# Side-chain changes in a minibinder against a Prevotellaceae sensory transduction regulator

The target was a bacterial sensory transduction regulator from Prevotellaceae, or possibly a single domain of it.

Target sequence: MAFIEKLEEYLKKEGYLPEMTEFGLQFKSENLDFLSFRDDQDELFLNLFFPQIFEVTEENRQDVLVAIDKANTEVKVAKSSVRFNNAVWVGVEMLLSETYDLGDIVPRALNMMKYYRDVFYHAYAETPSGKAAIEAAQQAEKK

Starting minibinder sequence: GPMTNEEVKEFLKEAKEELKKDPSISERDVQQIALLFGLFFLKFEKKNGRNVTREELEKFIREQGQEVLYPVVDKVLS

Modelled complex:
Amino acid sequence: MAFIEKLEEYLKKEGYLPEMTEFGLQFKSENLDFLSFRDDQDELFLNLFFPQIFEVTEENRQDVLVAIDKANTEVKVAKSSVRFNNAVWVGVEMLLSETYDLGDIVPRALNMMKYYRDVFYHAYAETPSGKAAIEAAQQAEKK
Amino acid sequence: GPMTNEEVKEFLKEAKEELKKDPSISERDVQQIALLFGLFFLKFEKKNGRNVTREELEKFIREQGQEVLYPVVDKVLS
């Protein structure tokens, strides 16, 4: 049984509703979307991703990168990058021993990625682009 | 009209092969793009009760805003 199918089985057993494709799976946790890519050549490797947590534009790219660097420095295990579709993705990728326990790993990894997003948002809010976005939202509310 | 299930499967195969031709695209990027396509097809069918049309698929690809995906439109969908 390939690793991704063991992950699917674990998720179903824990009450998640994963949607499997030949390329990997998606599932929801607390109404947030998470992905795992199929890699049948490496059975002792876990990947989990929290995709598209933030949109990157030409105008905000530099400030997004600053916020990513700060969050990557502050958060253990979970890391982010800008992906090809101009969005920030958070991921956990880790080597597994042959005696791995998904029940010990997956809930902690999901929590680390959710925490990462909060740290990223706070870091971005302190950049010029983030401050401008907050001011614009506050002005829209006064109307 | 809506793509058949066989046409969707063939599109995914051909798109993956087309993306591999670009040396700027890593194998991991190809796998990521393939999963996003697979999820798009699955979710579209669940929401609409039919498969996507080629025009709707082209729109989805262009909405990603990535030039590296344009050969998929030009060489696989056309």
């Amino acid at each position: 049984m390939a690793f991704i199918e063991k992950l699917e089985e674990y998720l179903k057993k824990e009450g998640y509703l994963p949607e499997m494709t030949e390329f990997g799976l998606q599932f929801k946790s607390e109404n947030l979307d998470f992905l795992s890519f199929r890699d049948d050549q490496d059975e002792l490797f876990l990947n989990l991703f929290f995709p598209q947590i933030f949109e990157v534009t030409e105008e905000n790219r530099q400030d997004v990168l600053v916020a990513i660097d700060k969050a990557n420095t502050e958060v253990k295990v979970a890391k982010s990058s800008v992906r090809f579709n101009n969005a920030v993705w958070v991921g956990v990728e880790m080597l597994l021993s042959e005696t791995y326990d998904l029940g010990d790993i997956v809930p902690r990894a999901l929590n680390m990625m959710k925490y990462y997003r909060d740290v990223f948002y706070h870091a971005y809010a302190e950049t010029p682009s983030g401050k401008a976005a907050i001011e614009a939202a506050q002005q829209a509310e006064k109307k | 009209g809506p793509m058949t299930n066989e046409e969707v499967k063939e599109f995914l195969k051909e798109a993956k092969e087309e993306l591999k031709k670009d040396p700027s695209i890593s194998e991991r990027d190809v796998q990521q793009i393939a999963l996003l396509f697979g999820l798009f097809f699955l979710k579209f069918e669940k929401k609409n009760g039919r498969n996507v049309t080629r025009e709707e698929l082209e729109k989805f690809i262009r909405e990603q805003g990535q030039e590296v995906l344009y050969p998929v439109v030009d060489k696989v969908l056309s």

Nothing was measured at the bench: the structures were computed, and each outcome was judged from the predicted interface.

## Helix 2 opposite target Glu19 and Phe37

The first mutant, K46Y in helix 2 of the binder, was predicted to destabilize the complex severely. In the starting design, Lys46 formed a salt bridge with target Glu19, whereas the tyrosine mutant could not be placed reliably on the target. A neutral aromatic ring cannot supply the positive charge that complements a carboxylate, so the loss of the ion pair was a likely cause. The starting design remained the parent sequence, the best so far and the basis for the next change.

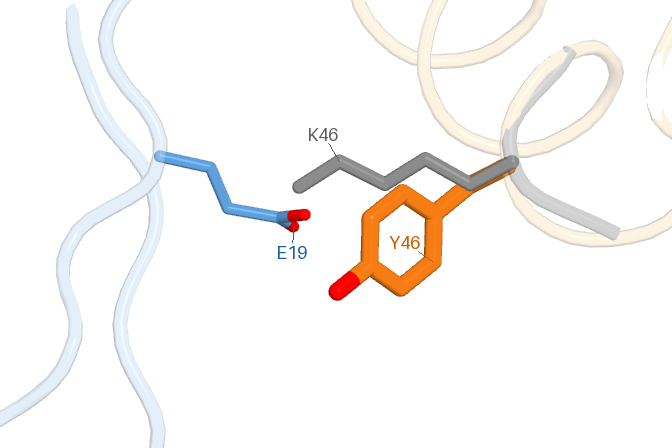
K46Y laid onto the earlier design's pose, with the old side chain in gray, the new one in orange and target Glu19 in blue. The close-ups each come from a single predicted structure, whose polar contacts are dashed; the discussion ignores those that don't recur across predictions.

L35W, in the same helix, was also predicted to destabilize the complex and was discarded. Binder Leu35 had nestled among Phe23, Gly24, Leu35 and Phe37 of the target, a largely nonpolar patch. With tryptophan, the binding arrangement became uncertain. Because the change kept a hydrophobic side chain, the size or shape of the indole ring was the more probable difficulty.

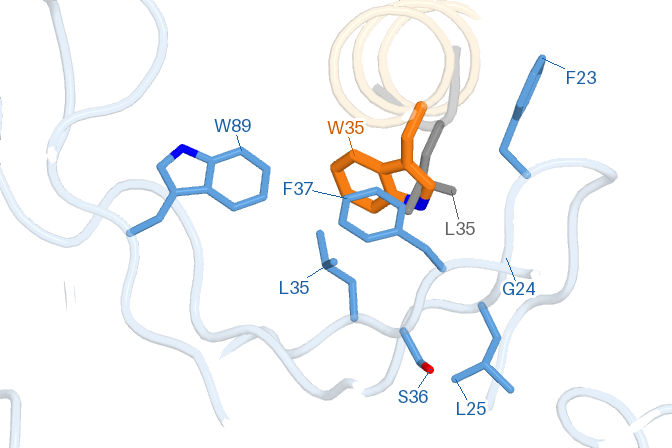
L35W among target residues including Phe23, Gly24, Leu35 and Phe37.

## Helix 2 opposite target Phe84 and Phe23

Predicted stability was essentially unchanged by D29T, earlier in helix 2. Asp29 had no persistent partner on the target, while threonine rested against target Phe84. Its methyl group can offer an aromatic ring a little nonpolar surface, but apparently too little to matter here, and aspartate was retained.

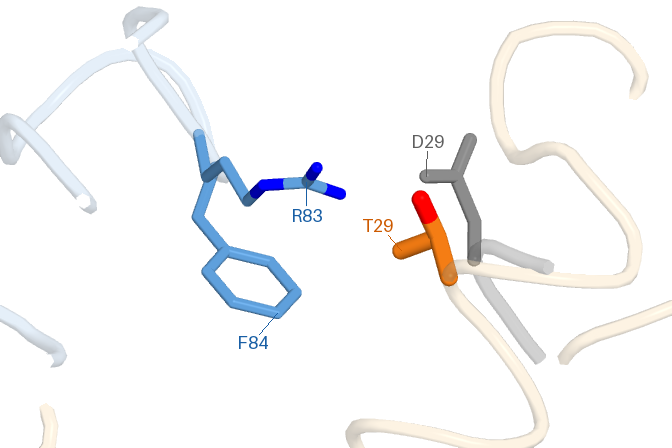
D29T beside target Arg83 and Phe84.

The next mutant, L35R, was predicted to destabilize the complex greatly and was set aside. The packing of leucine against target Phe23, Gly24, Leu35 and Phe37 gave way to a model with no dependable binding mode. Burying a charged guanidinium group among nonpolar residues is costly, which may explain why arginine fared worse than tryptophan.

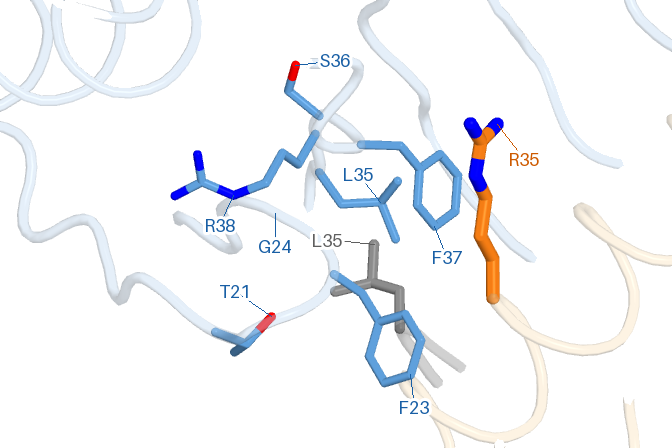
L35R with nearby target residues, including Phe23, Leu35, Phe37 and Arg38.

At the adjacent helix position, A34R was predicted to cause a large destabilization. Ala34 had lain against target Phe23, and no trustworthy arrangement emerged once arginine replaced it. The charge, the much greater length or both could have disturbed this small nonpolar contact, and this mutant alone could not distinguish them. The parent sequence was kept.

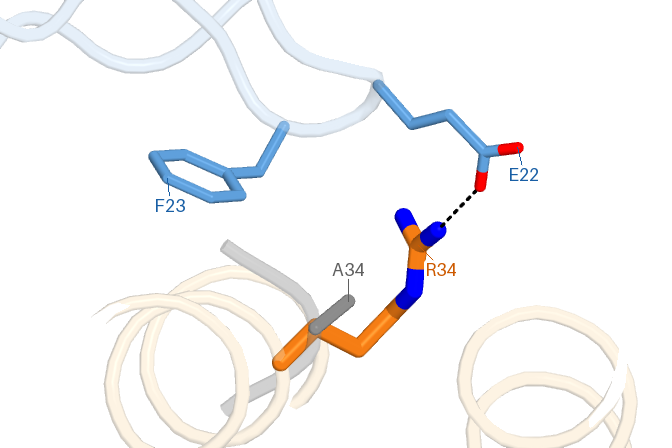
A34R next to target Glu22 and Phe23.

Shortening a helix 2 side chain through L36V was predicted neither to stabilize nor to destabilize the complex. Leu36 touched target Phe84 and Trp89, whereas valine made no lasting contact with the target. The leucine contacts therefore seemed dispensable, showing that a residue can lie in an interface without contributing much to it. The change was not carried forward.

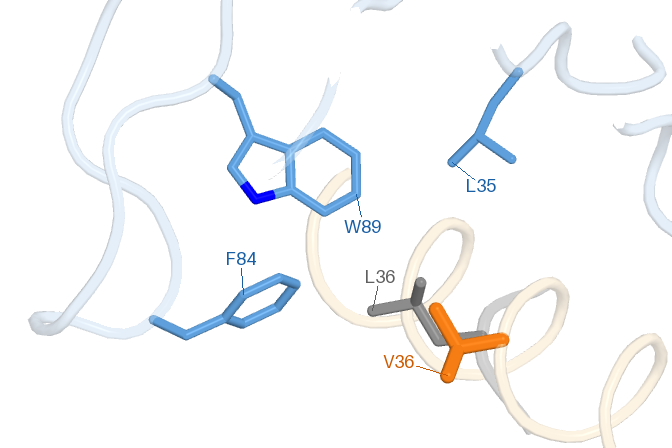
L36V with target Leu35, Phe84 and Trp89.

## Helices 2 and 3 along the target's strands and loops

A severe loss of stability was predicted for L39R, one helical turn beyond binder Leu35. Leu39 had packed against Gln26 on a target strand, and the arginine mutant had no well-defined position on the target. Although glutamine ends in a polar amide, its methylene groups offer a surface that leucine can cover. A long, charged residue presumably suited that surface poorly, and leucine stayed.

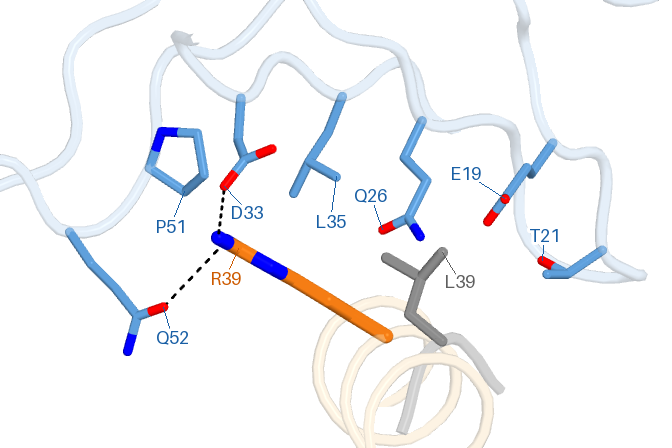
L39R amid target residues including Glu19, Thr21, Gln26 and Asp33.

In helix 3, Q64T left the predicted stability of the complex about where it had been. Gln64 had lacked a consistent contact, while Thr64 and its binder neighbour Glu63 made backbone hydrogen bonds to target Asn86. Binder Arg28 also ceased to lie near the like charge of target Arg83. These adjustments looked favorable but brought no clear benefit, so the contacts did not explain the result. The parent sequence stood.

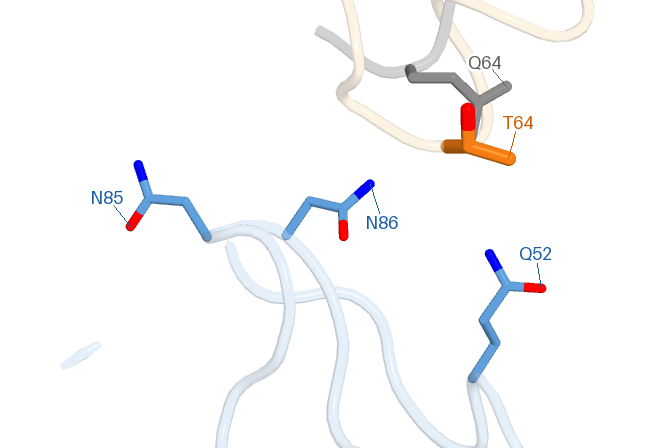
Q64T near target Gln52, Asn85 and Asn86.

Back in helix 2, L39Q was predicted to destabilize the complex strongly and was rejected. Where leucine had leaned on target Gln26, glutamine left the binder's placement unresolved. Glutamine is uncharged and fairly close to leucine in size, so charge and length alone could not account for both results at this position. The simplest shared explanation was a need for nonpolar packing.

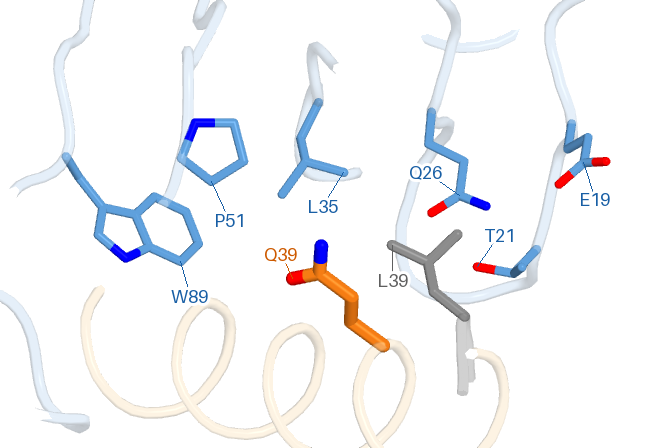
L39Q with target residues including Thr21, Gln26 and Leu35.

The L35I mutant was predicted to destabilize the complex sharply, and the parent sequence again stayed in place. No reliable model showed isoleucine taking over the contacts of leucine with target Phe23, Gly24, Leu35 and Phe37. The two residues are isomers, but isoleucine branches at the beta carbon, which puts bulk near the backbone and is somewhat less favorable in a helix. Together with the tryptophan and arginine mutants, this suggested that the site selected for shape as well as hydrophobicity.

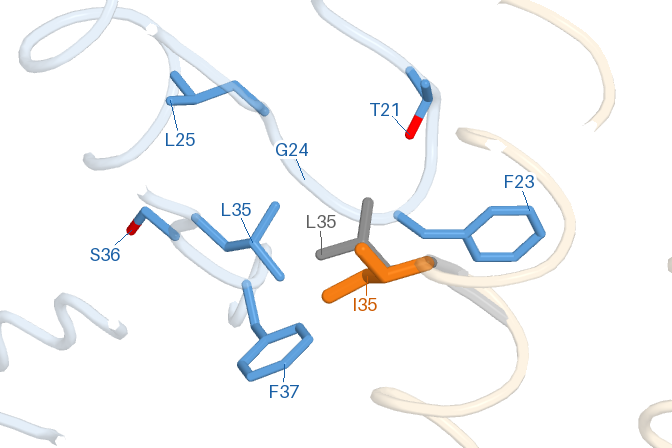
L35I laid onto the earlier design's pose, near target residues including Phe23, Gly24, Leu35 and Phe37.

## The loop after helix 3 and the early turns of helix 2

Q66M, in the loop after helix 3, was predicted to stabilize the complex. Gln66 had both packed against target Phe84 and hydrogen bonded to its backbone, and methionine kept only the packing. A flexible thioether side chain is a good partner for an aromatic ring and is easier to remove from water than an amide, which plausibly outweighed the lost bond. This mutant became the parent sequence.

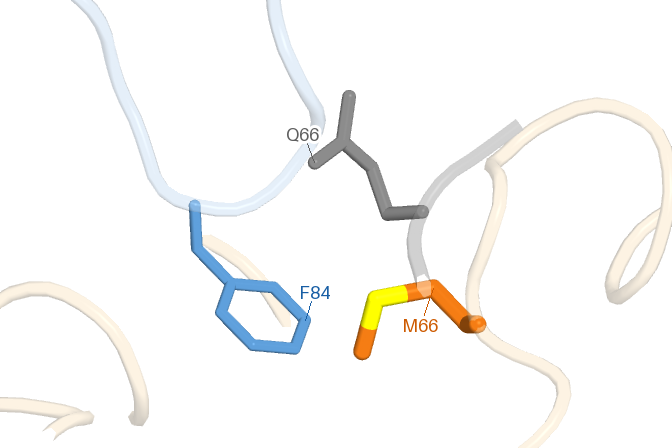
Q66M beside target Phe84, with the old binder laid onto the new pose.

On this new background, Q31R in helix 2 had no appreciable effect on predicted stability. Gln31 only grazed target Phe37, whereas arginine formed a salt bridge with target Asp39. Ion pairs exposed to water often yield little net energy, because both partners are already well solvated, and that may have applied here. The change was not adopted.

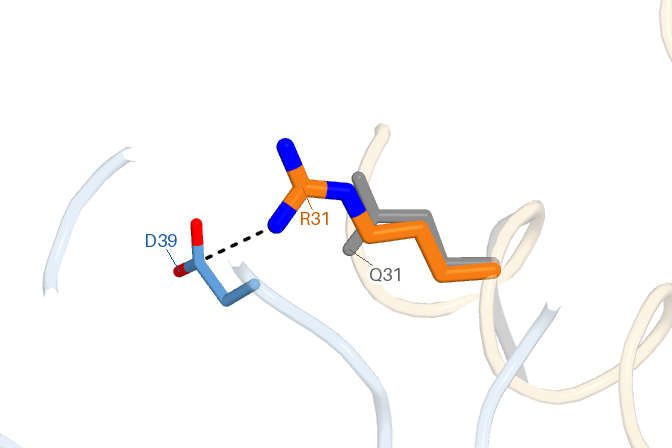
Q31R and target Asp39.

One residue further along, Q32M was predicted to stabilize the complex. In the parent sequence, Gln32 lay against target Phe37 and Trp89. Methionine preserved those contacts and also reached target Phe49 and Arg83. Elsewhere, binder Asp29 settled against target Phe84, and binder Arg28 was no longer close to the positive charge of target Arg83. A pliable nonpolar chain probably filled this aromatic pocket better than an amide, although the neighbouring shifts may have helped. Q32M joined Q66M in the parent sequence.

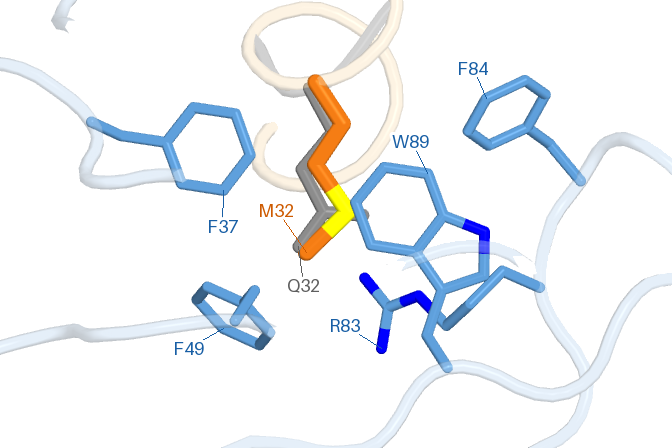
Q32M among target Phe37, Phe49, Arg83, Phe84 and Trp89.

## Helices 1 and 2 in and around the contact surface

The E45Y mutant, late in helix 2, was predicted to be about as stable in complex as the parent sequence and was not retained. Neither glutamate nor tyrosine engaged the target consistently. Binder Leu36 lost its contact with target Phe84 at no evident cost, in keeping with the earlier tolerance of valine at position 36.

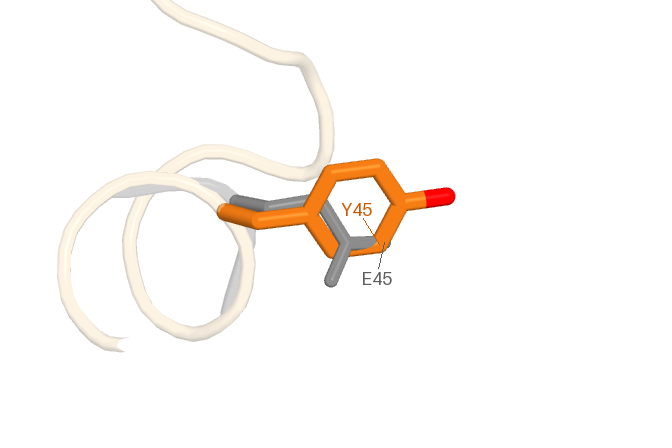
E45Y, with no target residue near enough to be drawn.

I33H, also in helix 2, was predicted to destabilize the complex. Ile33 packed against target Phe84, and histidine touched both that residue and target Asn85. The wider reach was thus no advantage, perhaps because a polar imidazole covered the phenyl ring less effectively than an aliphatic side chain had. Isoleucine was kept.

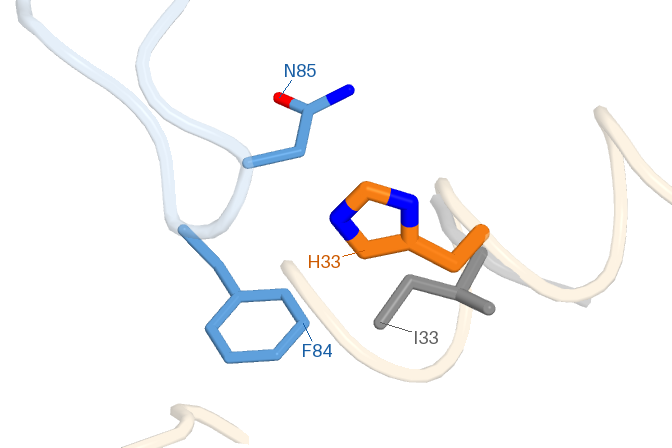
I33H alongside target Phe84 and Asn85.

In helix 1, E14L made little difference to the predicted stability of the complex. Position 14 had no sustained contact with the target as either glutamate or leucine, so the added hydrophobic surface presumably had nothing on the target to cover. The parent sequence was left as it was.

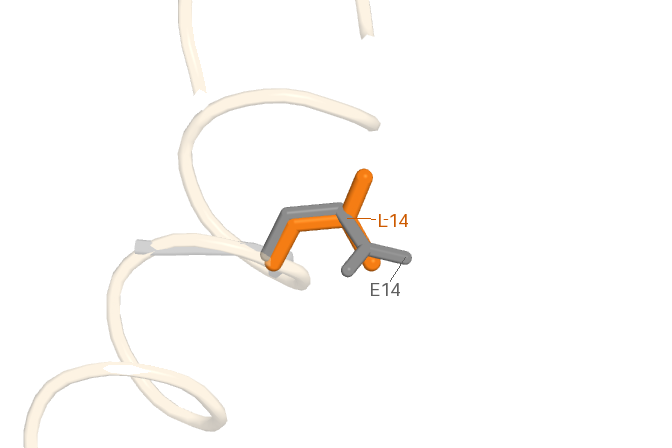
E14L, with no target residue within drawing distance.

## Helix 2 opposite target Phe23, Glu19 and Gln26

The A34M change was predicted to stabilize the complex and was taken into the parent sequence. Like alanine, methionine contacted target Phe23, so the partner was the same, but the longer side chain could plausibly cover more of the ring. This result also helped to interpret A34R. Since the position accepted a long residue, the charge or bulky end group of arginine was a likelier problem than length itself.

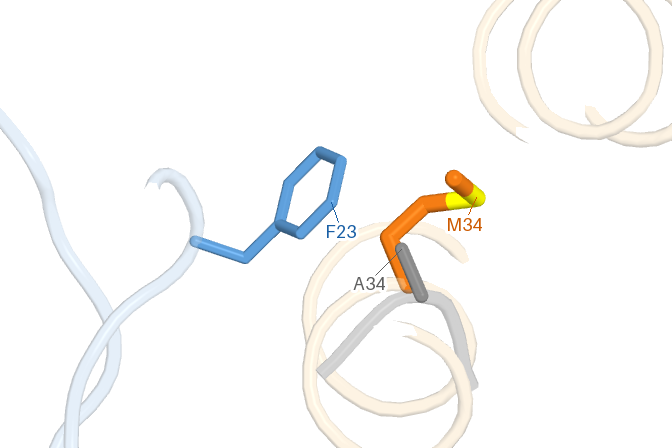
A34M next to target Phe23.

K43M, further along helix 2, was predicted to destabilize the complex severely. Lys43 had lain along target Glu19, formed a salt bridge with it and donated a hydrogen bond to target Gln26. With methionine, no convincing bound arrangement was obtained. Methionine resembles the aliphatic stem of lysine but lacks its ammonium group, which pointed to the polar interactions as the important loss. Lysine was retained.

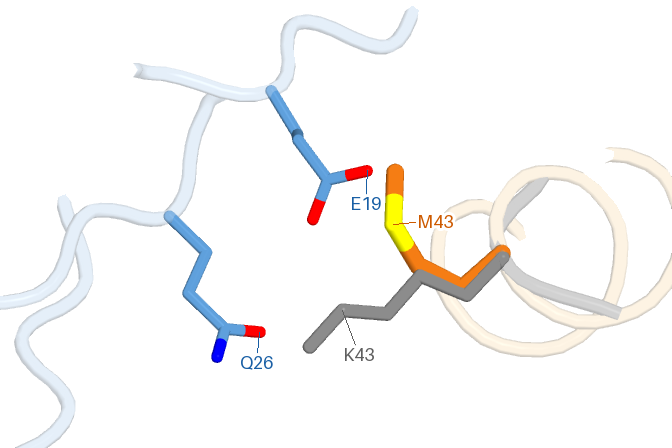
K43M laid onto the earlier design's pose, with target Glu19 and Gln26.

## The assembled interface

The best design overall combined Q32M, A34M and Q66M. Together these changes were predicted to stabilize the complex greatly relative to the starting design, and the resulting interface was modelled with confidence.

Final minibinder sequence: GPMTNEEVKEFLKEAKEELKKDPSISERDVQMIMLLFGLFFLKFEKKNGRNVTREELEKFIREQGMEVLYPVVDKVLS

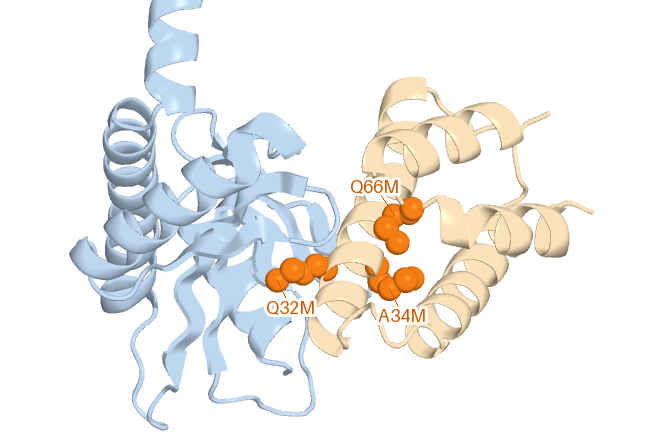
The whole final complex, with the target in pale blue, the binder in pale orange and the side chains changed by Q32M, A34M and Q66M as orange spheres.

The predictions favored a binder that presented nonpolar side chains, mainly from helix 2, to the target's aromatic residues. Methionine suited position 32, in the pocket formed by target Phe37, Phe49, Arg83 and Trp89. It also suited position 34, against target Phe23, and loop position 66, against target Phe84. Leucine was preferred to every alternative tried at position 35, beside target Phe23 and Phe37, and at position 39, over target Thr21 and Gln26. At position 33, isoleucine served target Phe84 better than histidine did.

Beside this nonpolar surface, the predictions favored positive charge, with binder Lys43 and Lys46 both paired with target Glu19 and Lys43 also bonded to target Gln26. The final model additionally paired binder Arg28 with target Glu93, which was never tested, and binder Asp29 with target Arg83, although threonine had been tolerated at position 29 earlier.

By these predictions, the changes to avoid were replacing either lysine with an uncharged residue, introducing charged or polar groups at positions 33, 34, 35 or 39, and altering the shape of binder Leu35 even to another hydrophobic residue. The changes tried at positions 14, 29, 31, 36, 45 and 64 mattered little, even when they made or broke a contact. The predicted gains came where a flexible nonpolar side chain replaced a small or polar residue that already faced one of the target's aromatic rings.